# A nanobody against a Flavobacteriales peptidase M20

The target was peptidase M20 from Flavobacteriales, possibly a single domain of it: MEIPDKLKFEYLLSLDNHIETKGIDNRKETMKKIFEITKKIADLGFGEKDIHGITTDEEVYIKYEKWRKANNV

The starting binder was a nanobody of 122 residues: QVQLVESGGGSVQPGESLRLSCQASGRDVDFSSMAWYRQAPGKQRELVARITSGGDTKYGDSAWGRFTISRDNTRNTVYLQMTSLNVEDTAVYYCNGKVKVEGFPGLERAYWGRGTQVTVSS

Predicted complex (target, then binder):
Amino acid sequence: MEIPDKLKFEYLLSLDNHIETKGIDNRKETMKKIFEITKKIADLGFGEKDIHGITTDEEVYIKYEKWRKANNV
Amino acid sequence: QVQLVESGGGSVQPGESLRLSCQASGRDVDFSSMAWYRQAPGKQRELVARITSGGDTKYGDSAWGRFTISRDNTRNTVYLQMTSLNVEDTAVYYCNGKVKVEGFPGLERAYWGRGTQVTVSS
Repeated sequence: MEIPDKLKFEYLLSLDNHIETKGIDNRKETMKKIFEITKKIADLGFGEKDIHGITTDEEVYIKYEKWRKANNV
Repeated sequence: QVQLVESGGGSVQPGESLRLSCQASGRDVDFSSMAWYRQAPGKQRELVARITSGGDTKYGDSAWGRFTISRDNTRNTVYLQMTSLNVEDTAVYYCNGKVKVEGFPGLERAYWGRGTQVTVSS
């Protein structure tokens, strides 16, 4: 079983928002979003290795870019 | 949004050289490393070369001492100088950049370019 694509994309979006955010106080809010989605992934039984696959895999990246454009995010 | 844009690909004859460029645009992010990968038809994508922000390099077997990676940190740009090209170097070359995620030790976010075609034929 794999992490659902939509959850992968929400995770990547949360990381991109965090990476692009300036200021310590603003980053606390983006960190909370990352933790929220990380917990959803963990509740499905996945761990750090599976998350590393999300953040580095070229195929996931391509699908995410398409999804992001379609959703205007 | 961070985008990586490759350029410099094209068609050349065996023995010739090409220089690939990849420039990050959209945001000012600090890439901890940048790399070139390639994928030929029917083969797995493979690392060609990687360079860290500190200048440390690693080369894949495919480079065979013929390729040189370099980096301009002030422009967020990475280069691949390819020499003594042969038909086996025909592939799509992809730029890759990794960002360390602030506040999450060990977590990196990779960005990929769309690739640039290099074709070596007589």

The site was largely helical. It offered nonpolar surface at target Leu12, Leu15, Ile19 and Tyr61, a greasy patch at Met31, Ile34 and Phe35, and charges at Asp16, Glu20, Arg27 and Glu58. The binder met it mainly through CDR3, with help from CDR1 and the framework.

All structures and changes in binding described here were computed, not measured. Each mutant was built on the baseline, the best design up to that point. Numbering runs sequentially along each chain and follows no antibody scheme.

## Arg109Gln

In our computational screen, Arg109Gln was predicted to strengthen binding. The CDR3 arginine had rested on target Leu12, Ile19 and Tyr61 and formed a salt bridge with Asp16. Glutamine hydrogen-bonded to Asp16, Tyr61 and the Leu12 backbone while lying against Leu15, Ile19 and Tyr61. Binder Ala110 also settled onto Tyr61.

A neutral amide, able to donate and accept hydrogen bonds, apparently suited this partly nonpolar spot well enough to outweigh lost contacts, including the salt bridge from binder Arg45 to target Glu58. This mutant became the baseline.

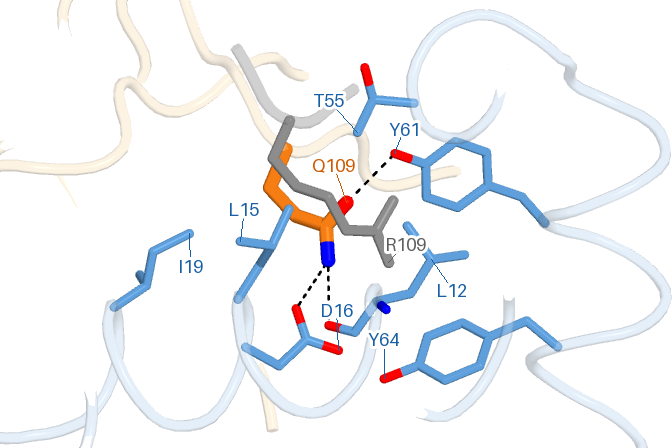
Arg109Gln is shown near target Leu12, Asp16 and Tyr61, with the old side chain gray, the new one orange and target residues blue. Dashes in these pictures mark polar contacts in a single prediction; the text goes by what most predictions agree on, which may be fewer bonds.

## Gln109Ile/Ala110His

Binding was next examined for Gln109Ile/Ala110His, and the result was a large predicted loss. Isoleucine touched target Leu12 and Leu15 but could make none of glutamine's side-chain hydrogen bonds. Residue 110 left target Tyr61 for Thr55 and Thr56. Losing the polar network is a plausible cause, though histidine may share the blame.

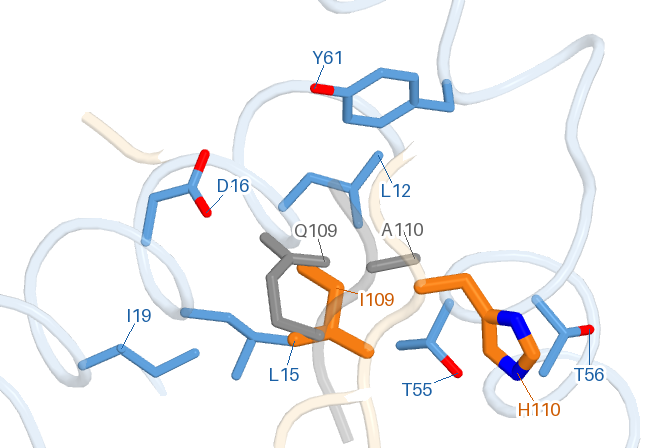
Gln109Ile/Ala110His is shown with target Leu12, Asp16, Thr55 and Tyr61.

## Glu102Gln/Ala110Leu

As for Glu102Gln/Ala110Leu, the binder ended up binding worse in the model. In CDR3, residue 102 kept its backbone hydrogen bond to target His18, but its salt bridge with target Arg27 became a neutral hydrogen bond. Leucine preserved alanine's contacts with target Tyr61. The missing charge was the visible change, although the swaps were not separated.

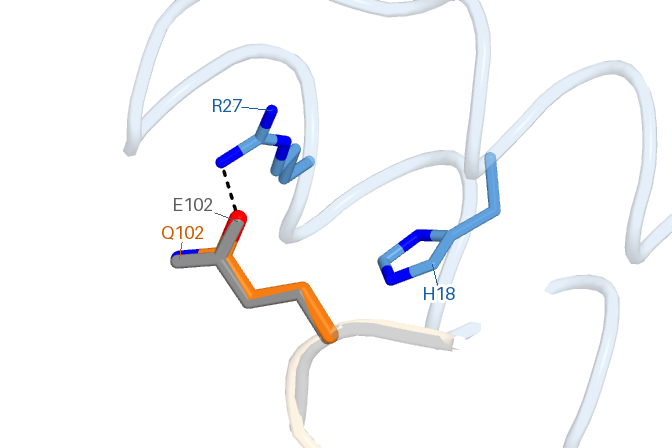
Glu102Gln is shown with target His18 and Arg27.

## Phe104Tyr

With Phe104Tyr, predicted binding held about steady. The CDR3 phenylalanine had covered target Met31, Ile34 and Phe35. Tyrosine kept Met31 and Ile34 and exchanged Phe35 for His18, while binder Glu102 lost its salt bridge. The patch seemed to tolerate a hydroxyl without rewarding it, and phenylalanine stayed.

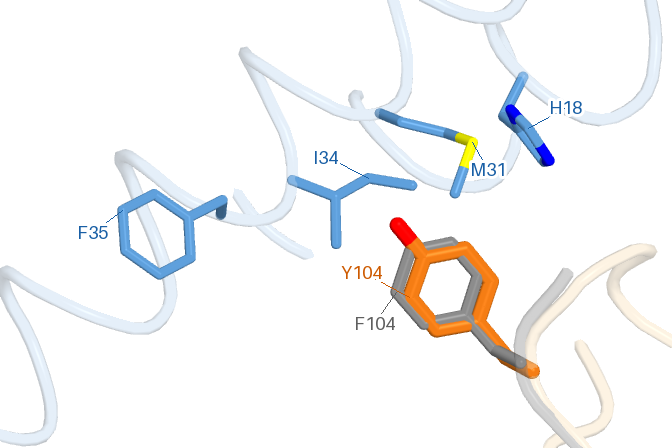
Phe104Tyr is shown with target His18, Met31, Ile34 and Phe35.

## Arg27Trp/Glu102Asp

What Arg27Trp/Glu102Asp produced was much weaker predicted binding. The binder's own Arg27, in CDR1, had leaned on target Glu20, whereas tryptophan found no lasting partner. Aspartate retained the links to target His18 and Arg27. A poorly accommodated indole or a shorter acid could have been costly, but the contacts hardly explained so large a drop.

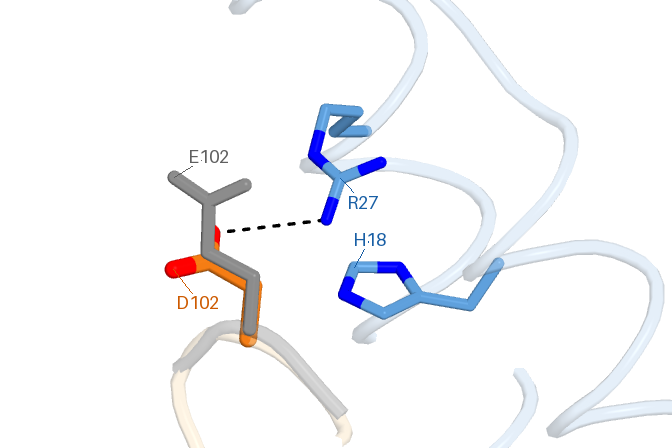
Glu102Asp is shown with target His18 and Arg27.

## Val101Leu/Gln109Glu

The screen predicted that Val101Leu/Gln109Glu would weaken binding sharply. No reliable bound arrangement emerged, so the new contacts were unknown. Val101, in CDR3, had only grazed target Leu15, His18 and Ile19. Glutamate at 109 would replace a hydrogen-bond donor with a negative charge beside target Asp16, a likely mismatch, but leucine may also have contributed.

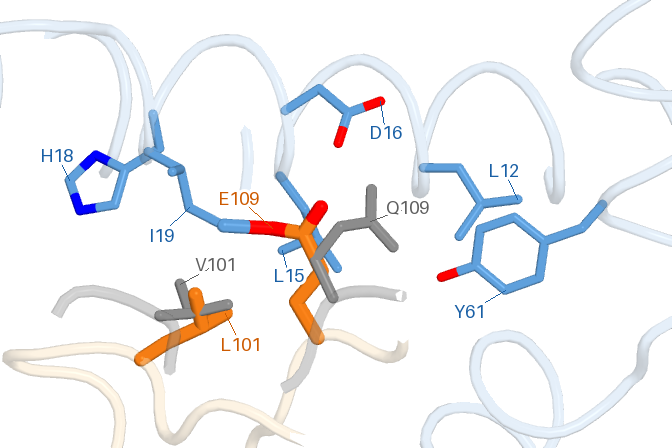
Val101Leu/Gln109Glu is shown with target Leu15, Asp16, His18 and Ile19.

## Glu102Asp/Phe104Leu

For Glu102Asp/Phe104Leu, the computed result was a loss relative to the baseline. Both residues kept their target partners: His18 and Arg27 for aspartate, and Met31, Ile34 and Phe35 for leucine. Smaller side chains may have reached those partners less snugly, but the contacts themselves gave no explanation.

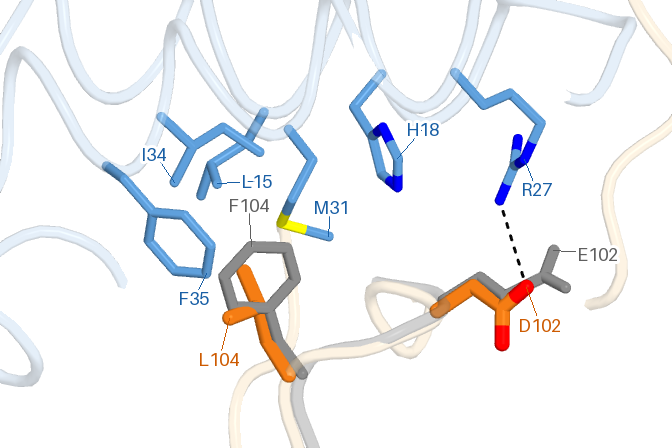
Glu102Asp/Phe104Leu is shown with target Arg27, Met31, Ile34 and Phe35.

## Leu107Asn

With Leu107Asn, the binder ended up binding far worse in the model. The CDR3 leucine had lain against target Leu15. Asparagine gave this up for a hydrogen bond to target Tyr11, and binder Glu102 lost its backbone bond to His18. This single swap suggested that nonpolar cover of Leu15 was worth more than a new polar link, which must compete with water.

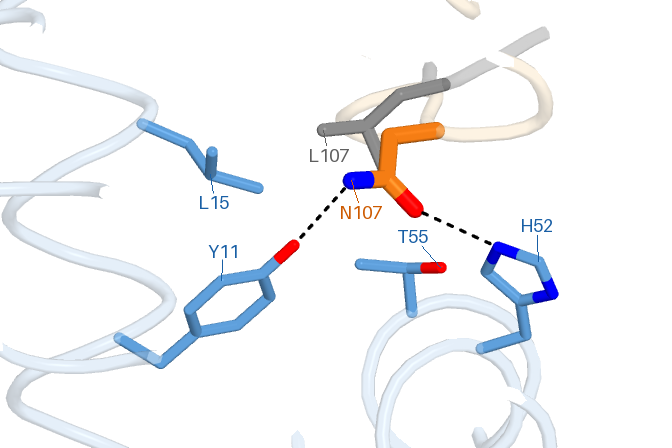
Leu107Asn is shown with target Tyr11 and Leu15.

## Ala110Gly/Tyr111Val

Ala110Gly/Tyr111Val was tried, and modelled binding dropped. Glycine kept the backbone hydrogen bond to target Tyr61 but lost alanine's packing there. Valine, further along CDR3, lost both tyrosine's hydrogen bond and its packing with target Asp16. Either loss could have mattered, and new framework contacts with target Glu58 and Ile62 evidently did not compensate.

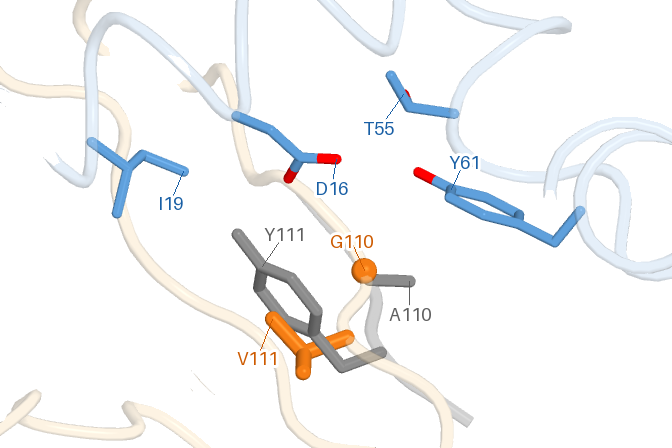
Ala110Gly/Tyr111Val is shown with target Asp16 and Tyr61.

## Phe104Ser/Tyr111Trp

Phe104Ser/Tyr111Trp produced far weaker predicted binding. The complex could not be modelled with confidence. On chemical grounds, serine would leave the target's Met31 patch largely uncovered, while tryptophan lacks the hydroxyl that tyrosine could offer Asp16. Their separate costs were unknown.

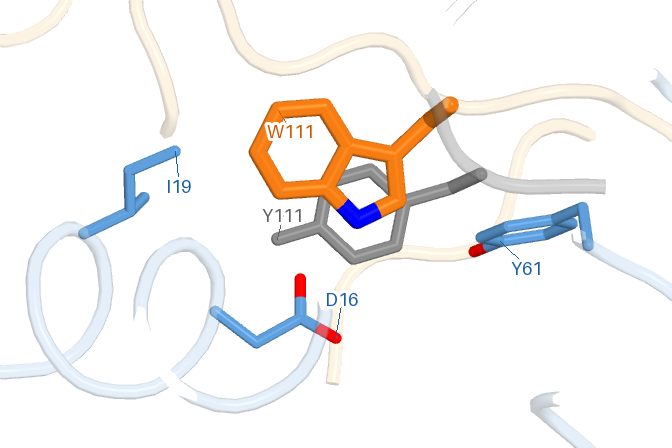
Tyr111Trp is shown with target Asp16, Ile19 and Tyr61.

## Arg27Glu/Val101Leu

In the screen, Arg27Glu/Val101Leu was predicted to weaken binding greatly. No dependable placement of the binder was found. The CDR1 swap would bring an acid near target Glu20, inviting repulsion. However, both mutants carrying Leu101 fared this way, so crowding near target Leu15 and Ile19 was also possible.

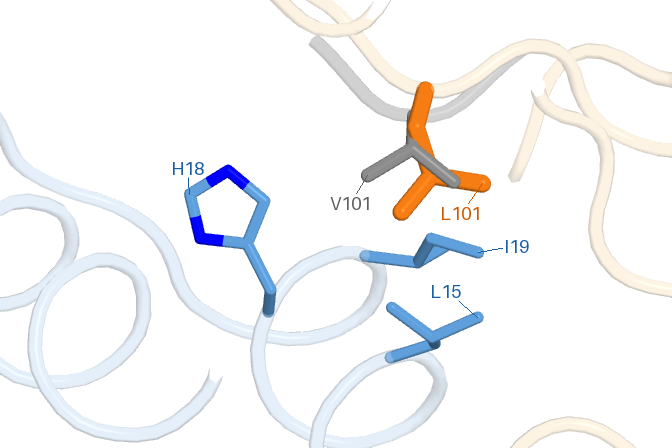
Val101Leu is shown with target Leu15, His18 and Ile19.

## Glu102Asp/Ala110Asp

When binding was examined for Glu102Asp/Ala110Asp, the result was a large computed loss. Asp102 again kept its partners, but Asp110 moved from target Tyr61 to a backbone pairing with Thr55. Neighboring Gln109 lost its hold on target Leu12, Leu15 and Asp16, and binder Arg114 approached the like-charged target Lys69.

A carboxylate at 110 may have displaced this stretch of CDR3. Still, every mutant containing Asp102 lost ground, so that swap could not be cleared.

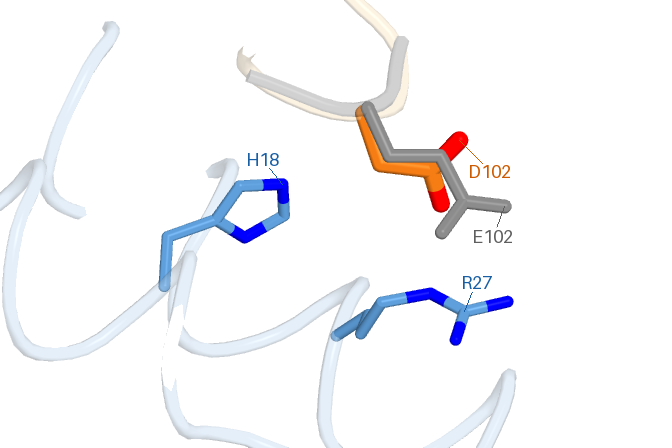
Glu102Asp is shown with target His18 and Arg27.

## Arg27Ser/Leu107Val

As for Arg27Ser/Leu107Val, the binder ended up binding better in the model. Serine only brushed target Glu20, where arginine had packed, and valine maintained the contact with target Leu15. Unlike asparagine, valine kept position 107 nonpolar, while serine may have spared the cost of ordering a long, flexible side chain. The contacts did not account for the gain, and neither swap was tested alone. Both entered the baseline.

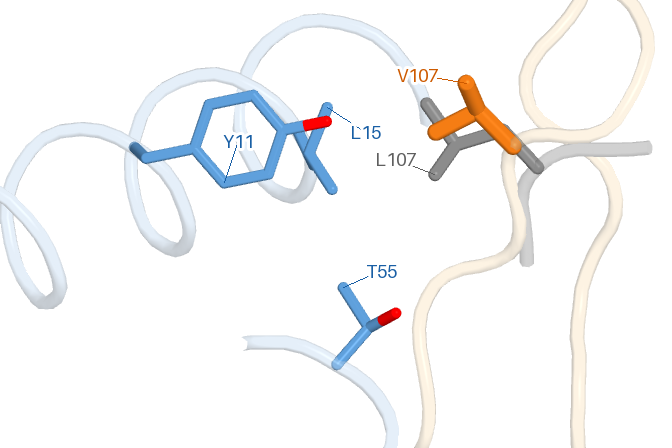
Leu107Val is shown with target Tyr11, Leu15 and Thr55.

## Glu108Val/Tyr111Gly

With Glu108Val/Tyr111Gly, binding fell steeply, per the model. The binder's position became uncertain. Glu108, in CDR3, had scarcely reached target Thr55, whereas Tyr111 had hydrogen-bonded to Asp16. Glycine would remove that bond and could loosen the loop, making it the likelier, though unproven, cause.

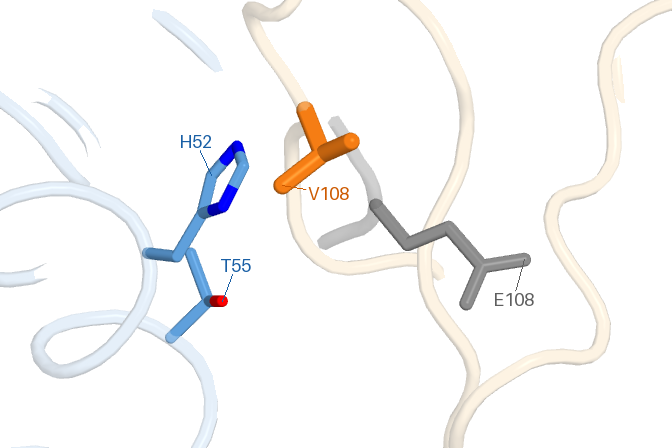
Glu108Val is shown with target His52 and Thr55.

## Asp28Gln/Gly106Arg

What Asp28Gln/Gly106Arg produced was essentially unaltered predicted binding. In CDR1, glutamine lost aspartate's faint contact with target Lys22. In CDR3, glycine had skimmed target His52, and arginine now formed a salt bridge with Glu48. Ion pairs at an interface's rim often yield little in water, or the swaps may have cancelled. Neither was kept.

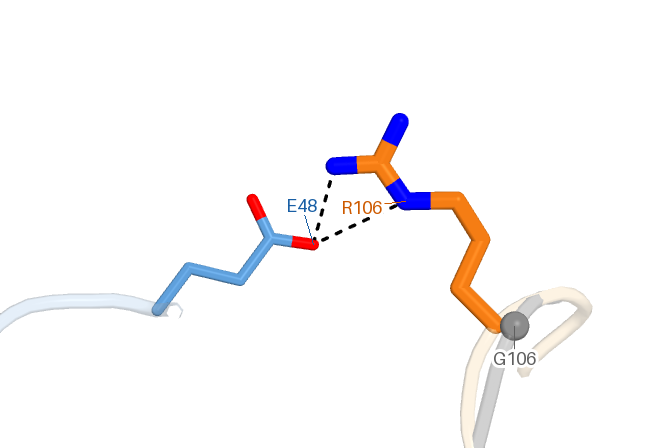
Gly106Arg is shown with target Glu48.

## Ala110Lys/Tyr111Pro

Our screen predicted that Ala110Lys/Tyr111Pro would weaken binding severely. It gave no trustworthy complex. Lysine would put a long, charged chain where alanine had met target Tyr61. Proline would forfeit the hydrogen bond to target Asp16 and constrain the backbone. Either could have disrupted this end of CDR3.

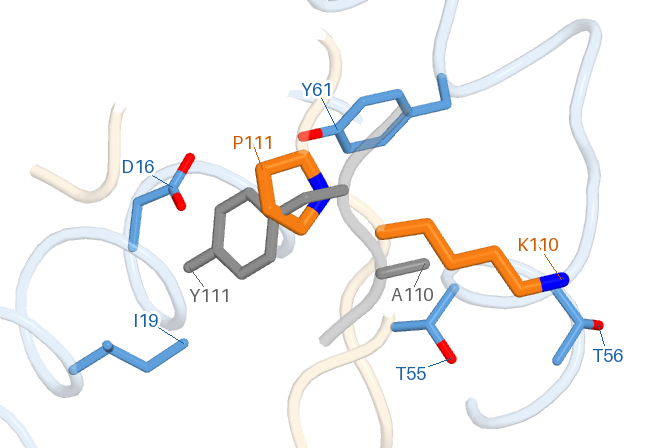
Ala110Lys/Tyr111Pro is shown with target Asp16, Thr55 and Tyr61.

## The resulting design

The best design combined Arg27Ser/Leu107Val/Arg109Gln: QVQLVESGGGSVQPGESLRLSCQASGSDVDFSSMAWYRQAPGKQRELVARITSGGDTKYGDSAWGRFTISRDNTRNTVYLQMTSLNVEDTAVYYCNGKVKVEGFPGVEQAYWGRGTQVTVSS

It was predicted to bind far better than the starting nanobody, with a confidently modelled interface.

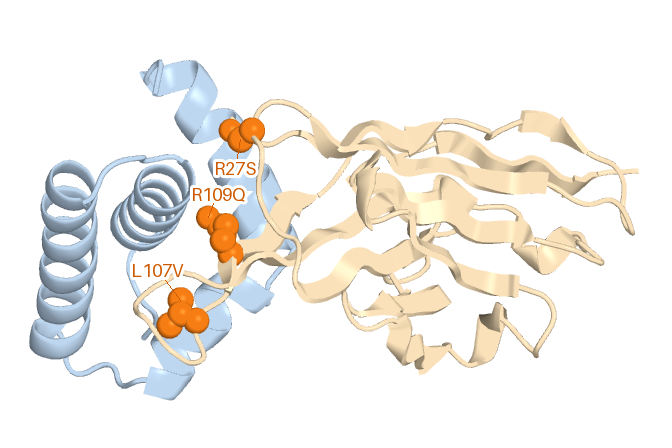
The whole final complex is shown with the target pale blue, the binder pale orange and the changed side chains as orange spheres.

## What the target wants from a binder

The predictions favored an interface carried by CDR3. At its center, they preferred a neutral amide at binder position 109, bonded to target Asp16, Tyr61 and the Leu12 backbone. Beside it, they favored a small alanine at 110 against Tyr61 and tyrosine at 111 for Asp16, although these positions were changed only in pairs.

Position 107 called for a nonpolar side chain on target Leu15, and 104 accepted either phenylalanine or tyrosine on Met31 and Ile34. Glutamate at 102, facing target Arg27, was never bettered. Binder Val99 and Val101 covered target Ile19 and Leu15, while framework Trp112 rested on Glu58 and Tyr61. In CDR1, a small serine sufficed at 27.

The predictions argued most directly against asparagine at 107. Paired swaps also cautioned against acids at 27, 109 or 110, leucine at 101, a shortened or neutralized acid at 102, and loss of the ring at 104 or the tyrosine at 111. An extra salt bridge was no guarantee of better predicted binding.